Scientist: The target is a DUF2591 domain-containing protein from Pseudomonas, with this sequence: MPAHAPIQPEQSQALSGFVRIYLEELDGPALDWAVAQAAGIKVQIECPQYQNLTRAYRVTSRGLSLFQPSTDWAHAGPLLREYQVALNPEAHYGAEGTENSERWIANIYYSGGEQYTTEPARNELVALCRAVVVTKFGDWVSVPVELSVAPEAAYPSTDAVMP

The starting design is a 90-residue minibinder: QFEEFFEEQGLDFQAYMNLVREEYEKNDGQLGYLYRMAALAQVIEDQGKDVDEVMEAFEEAMTEYFAQKRAERKEFYAENGFDFITGQPQ

Predicted starting complex, target first:
């Protein structure tokens, strides 16, 4: 696997060890870490020796605890309340109104009355997490390279990049 | 849209897809963001183009693409009686 981070223009110095990911492509451990940064939650990046997956861990009095708001409602719930995020299933048009969709949209208001509505995400937790992240970082998020190599999140992107 | 970007930049889309397919098969059908970006960078470099310039254009294209998708969704909601902000019927 190539270990390259995107290269900044030559007149600008790129910081090594980070990659810029568009918000609507952000998923998995990179998204979880970005949420921690946006919410001011202190985490450590660790890769347990028997696993090939580097993730964000919150430091607690009992040691390190996996921080995964994109997959765990116990972690996401306090964020929903703190940021007052509205979650709705994607409006999927039918003659009788909204059909049941597995994709979800999050809407958030943040500092100064700013408003953001996410693109439809593969589930409600991913939508919620992206809404939290946008309040601090906007549409392009710099994340540590080691969090961006995990294959379990074949980032939801267009099929145009795969035959 | 992504293929159109390759055409606009004069990049070999098939070479990109070959690299992506090779890595996809090697990883049991899994492919992460970094692998896709590295394949793009490799194609840019192999064709003698400026990686920084093309990647900057890529970021702009991605931003424009999602701005257009958002505009299309706003129009869909308005035409069908949904509030775009709340997702609720009006």
């Amino acid at each position: 696997m190539p270990a390259h981070a995107p290269i900044q223009p030559e007149q600008s110095q790129a910081l090594s060890g980070f990659v810029r990911i568009y918000l609507e492509e952000l998923d998995g451990p990179a998204l979880d870490w970005a949420v921690a940064q946006a919410a001011g939650i202190k985490v450590q990046i660790e890769c347990p020796q028997y696993q090939n997956l580097t993730r964000a861990y919150r430091v607690t009095s009992r040691g390190l605890s996996l921080f995964q708001p994109s997959t765990d409602w116990a972690h996401a719930g306090p964020l929903l309340r703190e940021y007052q995020v509205a979650l709705n299933p994607e409006a999927h048009y039918g003659a009788e109104g909204t059909e049941n969709s597995e994709r979800w949209i999050a809407n958030i208001y943040y500092s100064g009355g700013e408003q953001y509505t996410t693109e439809p995400a593969r589930n409600e937790l991913v939508a919620l997490c992206r809404a939290v992240v946008v309040t601090k970082f906007g549409d392009w998020v710099s994340v540590p390279v080691e969090l961006s190599v995990a294959p379990e999140a074949a980032y939801p992107s267009t099929d145009a990049v795969m035959p | 849209q992504f293929e159109e970007f390759f055409e606009e930049q004069g990049l070999d889309f098939q070479a990109y897809m070959n690299l992506v397919r090779e890595e996809y098969e090697k990883n049991d059908g899994q492919l992460g963001y970094l692998y896709r970006m590295a394949a793009l960078a490799q194609v840019i470099e192999d064709q003698g183009k400026d990686v920084d310039e093309v990647m900057e254009a890529f970021e702009e294209a991605m931003t424009e693409y999602f701005a257009q998708k958002r505009a299309e969704r706003k129009e869909f909601y308005a035409e069908n009686g949904f509030d775009f902000i709340t997702g609720q019927p009006q």

Where does it sit on the target?

Colleague: Every structure and outcome here is a computed prediction, with no binding measurements behind it. Binder helix 3 lies near target R20, I21 and V149. The long helix 4 runs from target R20 and W140, past Y22 and E119, to Y93, and the binder's closing loop reaches target N88 and A91.

Scientist: In that loop, binder Q88 hydrogen-bonds to target N88. What does Q88H do?

Colleague: The design ranks about the same, so the start remains the parent sequence. Histidine keeps the hydrogen bond and rests against target N88, while the pose shifts and contacts with target A160 and P163 are lost. One polar side chain seems able to replace another here.

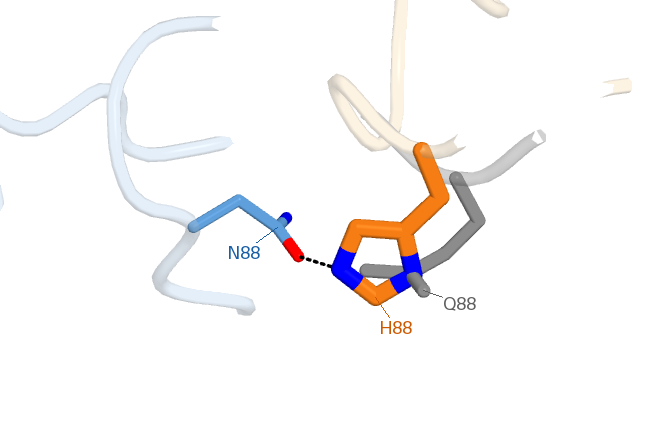
Binder Q88H beside target N88, with the old side chain in gray, the new one in orange and the target in blue. In every panel, a dashed line is a polar contact in that particular model; the text follows the consensus of the predictions, so the two can differ.

Scientist: Binder V51, in helix 4, has no consistent contact with the target. What about V51G?

Colleague: It ranks lower and is dropped. The binder can no longer be placed with confidence, so there are no new contacts to interpret. Glycine favors helices poorly and removes a hydrophobic side chain, which may destabilize the helix that carries much of the interface.

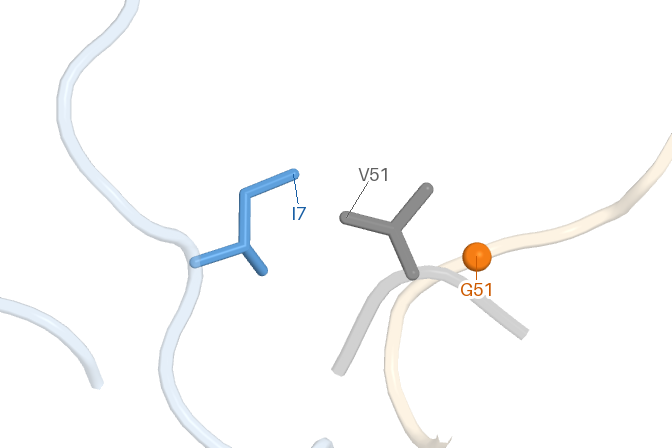
Binder V51G laid onto the parent pose, with target I7.

Scientist: Also in helix 4, binder D52 has no regular partner, while F66 lies against target Y22 and E24. How does D52E/F66Y fare?

Colleague: Predicted affinity increases, and this becomes the parent sequence. Binder E52 still has no regular partner. Y66 keeps the ring's contacts, reaches target E119 and hydrogen-bonds to target E25. The pose shifts, and binder L34 leaves target V149. A hydroxyl suits a neighboring carboxylate, but the changes come together, so neither can take the credit alone.

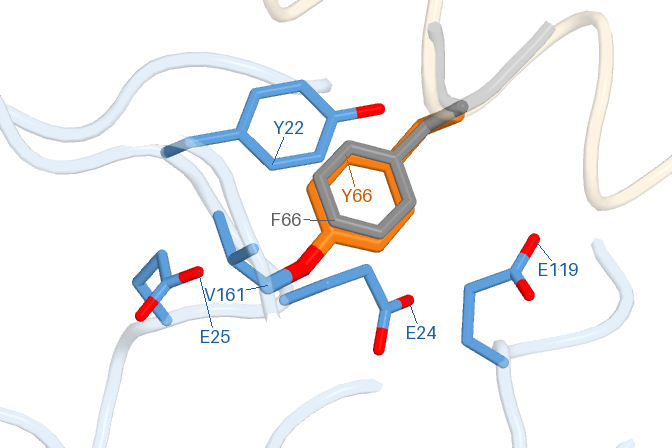
Binder F66Y with target Y22, E24, E25, E119 and V161.

Scientist: Binder Q1, at the tip of the chain, makes no lasting target contact. What happens with Q1N?

Colleague: Predicted binding is essentially unchanged, and the parent sequence stays. The asparagine finds no partner either. Hydrogen bonds appear from binder R70 to target Y116 and from binder Q88 to target N88, but nothing at position 1 explains them.

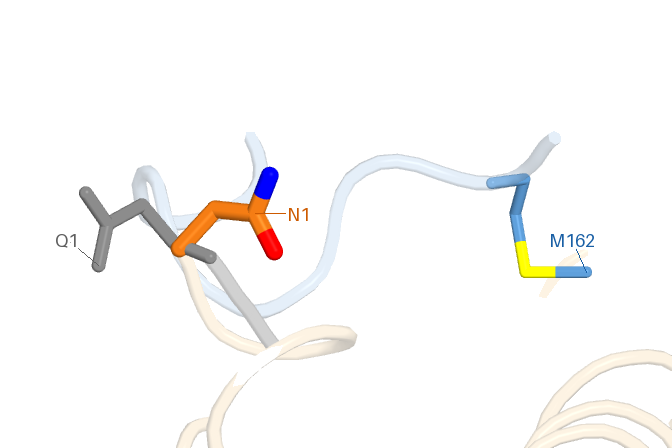
Binder Q1N with target M162.

Scientist: Binder G87, in the closing loop, also lacks a steady partner. And G87N?

Colleague: It ranks level with the parent sequence and is not kept. The asparagine touches target N88, A91 and I105 and hydrogen-bonds to the backbone of target P89. Perhaps the cost of stripping water from the amide, or of losing glycine's backbone freedom, offsets those contacts.

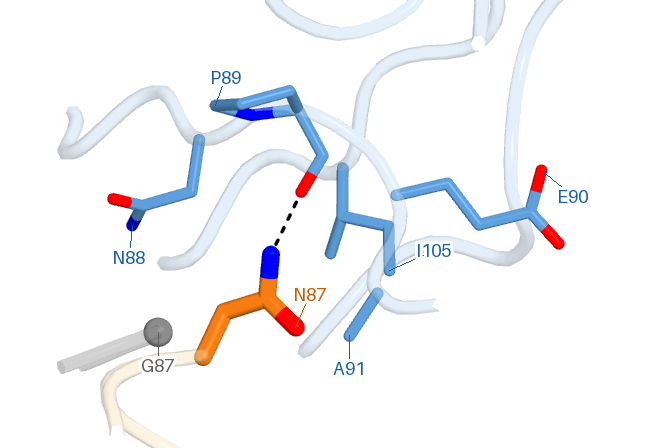
Binder G87N with target N88, P89, E90, A91 and I105.

Scientist: Binder F58, in helix 4, leans on target M162. What does F58R do?

Colleague: Predicted binding is much stronger, and R58 joins the parent sequence. The arginine hydrogen-bonds to the backbone of target P163, the last residue of the chain shown. The pose also shifts: binder L34 gains a backbone hydrogen bond with target S148 and touches V149 again, and binder M37 meets target V19. A long, positive hydrogen-bond donor plausibly suits the oxygens at the chain end, though the reseating of helix 3 may matter as much.

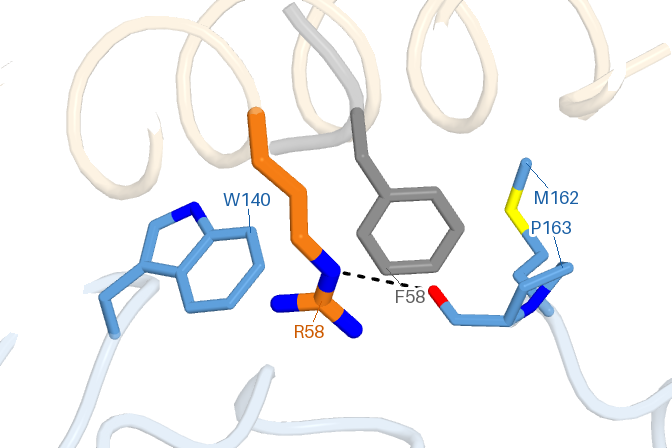
Binder F58R with target W140, M162 and P163.

Scientist: Its neighbor E59 sits against target R20 and W140 and forms a salt bridge with that arginine. What about E59V?

Colleague: Predicted affinity decreases sharply, so E59 stays. Valine still touches target W140 but loses R20. Binder E56 pairs with that arginine instead, while the salt bridge from binder R70 to target E119 and the hydrogen bond from binder Y77 to target E90 disappear. The placement of the negative charge probably matters, since a nearby substitute does not compensate.

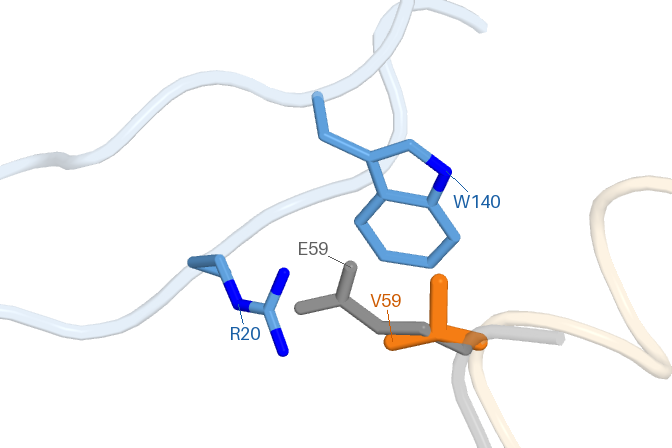
Binder E59V with target R20 and W140.

Scientist: In helix 3, binder L34 now touches target P9, E10, V145, S148 and V149. How does L34A compare?

Colleague: It ranks higher and becomes the parent sequence. Alanine keeps target V145, S148 and V149, including the backbone hydrogen bond to S148, and gives up P9 and E10. Contacts elsewhere with target P151, T98 and A91 also fall away, so the contacts alone do not explain the gain. A smaller side chain may let the helix settle with less crowding.

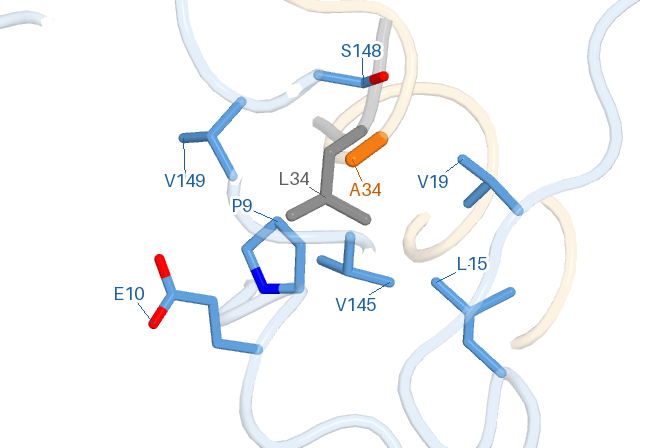
Binder L34A with target P9, E10, L15, V19, V145, S148 and V149.

Scientist: Binder Y35, in helix 3, rests on target I7 and P9. Binder N80, in helix 4, touches target Y93 and makes a backbone hydrogen bond to it. What comes of Y35L/N80Q?

Colleague: Predicted binding is far weaker, and neither change is kept. Leucine holds target I7 but loses P9, and glutamine lets go of target Y93. New contacts elsewhere with target I7 and P151 do not make up the difference. Leucine may lack the ring's reach, and glutamine may be too long for its site, but their effects cannot be separated.

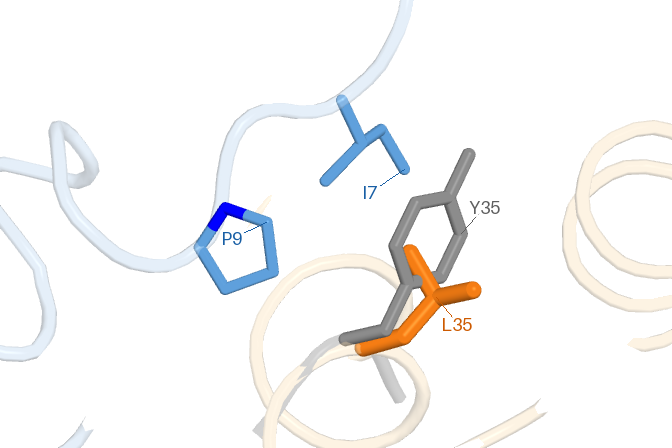
Binder Y35L with target I7 and P9.

Scientist: Binder L19, in helix 2, contacts target H4. What about L19Y?

Colleague: Predicted affinity holds about steady, and the parent sequence keeps leucine. Tyrosine touches target I7 in place of H4, which looks like an even trade near the target's N-terminus.

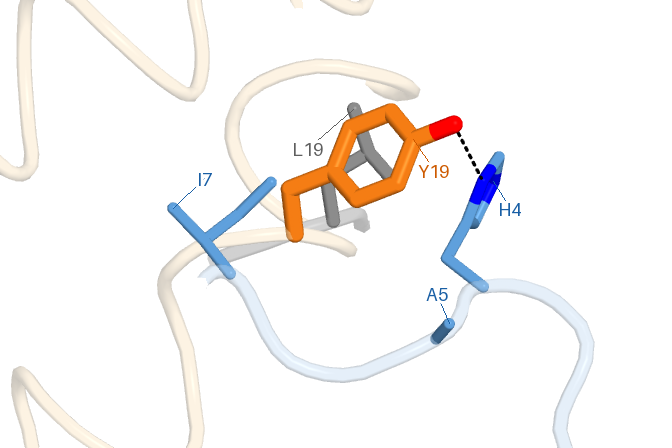
Binder L19Y with target H4, A5 and I7.

Scientist: Binder E59 meets target R20 and W140. Farther along helix 4, R70 forms a salt bridge with target E119 and hydrogen-bonds to the backbone of target T117. How does E59D/R70E do?

Colleague: The design ranks far lower and is set aside. No reliable binding arrangement emerges. Aspartate keeps the charge at 59 but shortens its reach, while glutamate at 70 would face the like charge of target E119. Either or both could be responsible.

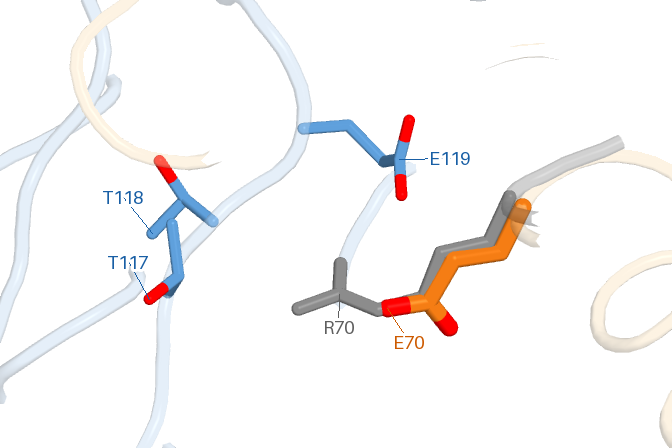
Binder R70E, from E59D/R70E, laid onto the parent pose with target T117, T118 and E119.

Scientist: In the closing loop, binder F82 covers target A91, H92 and Y93, and binder Q88 now hydrogen-bonds to target N100 and the P89 backbone. What does F82N/Q88F do?

Colleague: Predicted affinity decreases, leaving the parent sequence in place. Binder N82 only grazes target Y93, and binder F88 lies against target T117 without the hydrogen bonds. The pose shifts, bringing binder R73 near the like charge of target R103. Losing the ring at 82 and losing the amide at 88 could each contribute.

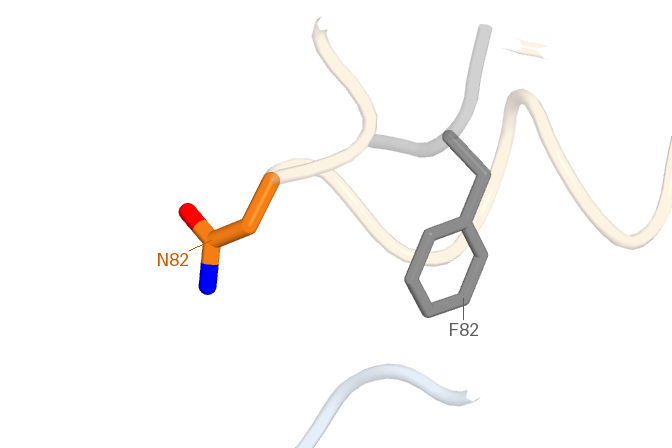
Binder F82N, with the parent binder laid onto the new pose.

Scientist: And Q88Y alone, replacing the same binder glutamine that bonds to target P89 and N100?

Colleague: Predicted binding is weaker, so Q88 stays. Tyrosine merely brushes target N88 and loses the glutamine's hydrogen bonds. The bonds from binder Y77 to target E90 and from binder N80 to target Y93 go too. Histidine is tolerated here in the starting design, so the trouble is probably bulk and hydrogen-bond geometry more than having a ring.

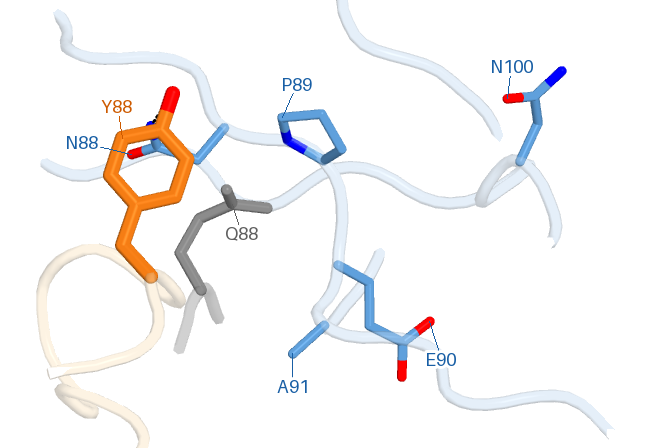
Binder Q88Y with target N88, P89, E90, A91 and N100.

Scientist: Binder Y66 lies against target Y22 and E25 and hydrogen-bonds to the latter. What happens on reverting it with Y66F?

Colleague: The ranking is about the same, and the parent sequence retains Y66. Phenylalanine keeps the ring's contacts without the hydrogen bond. That suggests the hydroxyl adds little in this background, and it cautions against crediting that bond for the gain from D52E/F66Y.

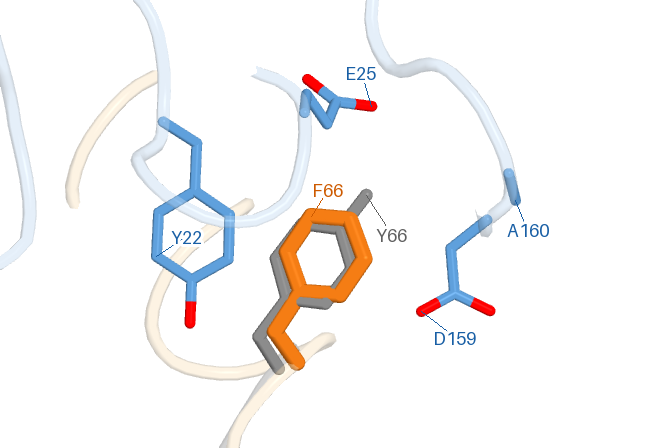
Binder Y66F with target Y22, E25, D159 and A160.

Scientist: What about R70E by itself, where the binder's arginine engages target E119 and the T117 backbone?

Colleague: Predicted affinity decreases steeply, and the change is not kept. The binder's position again becomes uncertain. Glutamate cannot donate the arginine's hydrogen bond and probably repels target E119. This change is enough for a large loss, which leaves the effect of E59D unknown.

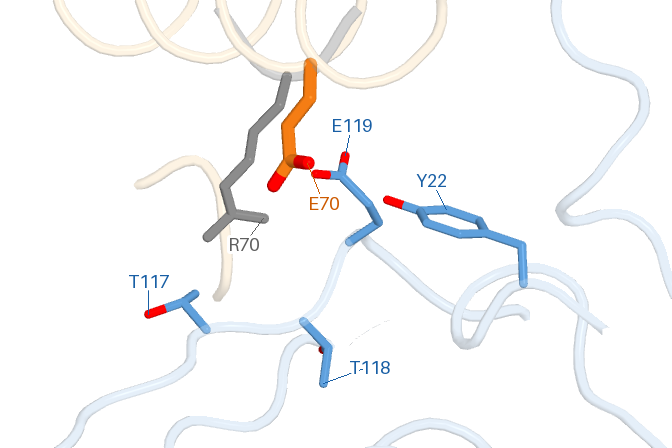
Binder R70E laid onto the parent pose, with target Y22, T117, T118 and E119.

Scientist: Which design ranks highest overall?

Colleague: The one carrying L34A/D52E/F58R/F66Y, which ranks far higher than the start and has a confidently predicted interface. Its sequence is: QFEEFFEEQGLDFQAYMNLVREEYEKNDGQLGYAYRMAALAQVIEDQGKDVEEVMEAREEAMTEYYAQKRAERKEFYAENGFDFITGQPQ

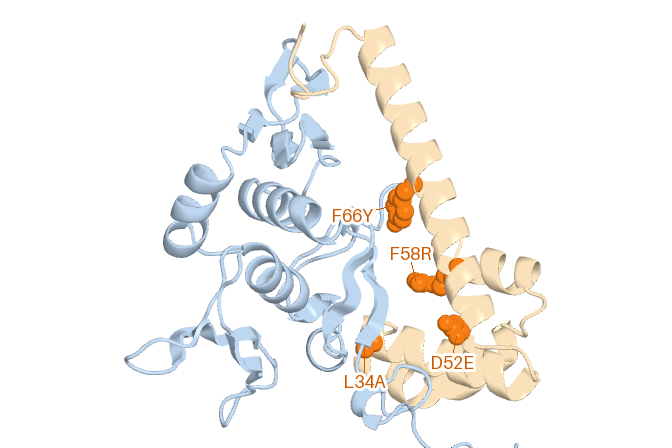
The whole final complex, with the target in pale blue, the binder in pale orange and the L34A/D52E/F58R/F66Y side chains as orange spheres.

Scientist: So what does this target want from a binder?

Colleague: The predictions favor well-placed charges along binder helix 4: arginine at 58 for the backbone of target P163, glutamate at 59 for target R20, and arginine at 70 for target E119 and T117. At binder 66, either tyrosine or phenylalanine serves against target Y22. In helix 3, alanine is preferred to leucine at 34, where the backbone meets target S148. In the closing loop, binder 88 is best as a modestly sized hydrogen-bonding residue such as glutamine. Keeping binder Y35, N80 and F82 also looks favorable, though that rests on paired changes.

The predictions disfavor valine at binder 59, a negative charge at 70, glycine at 51 and a large aromatic at 88. Extra contacts alone, as with G87N, need not raise predicted affinity.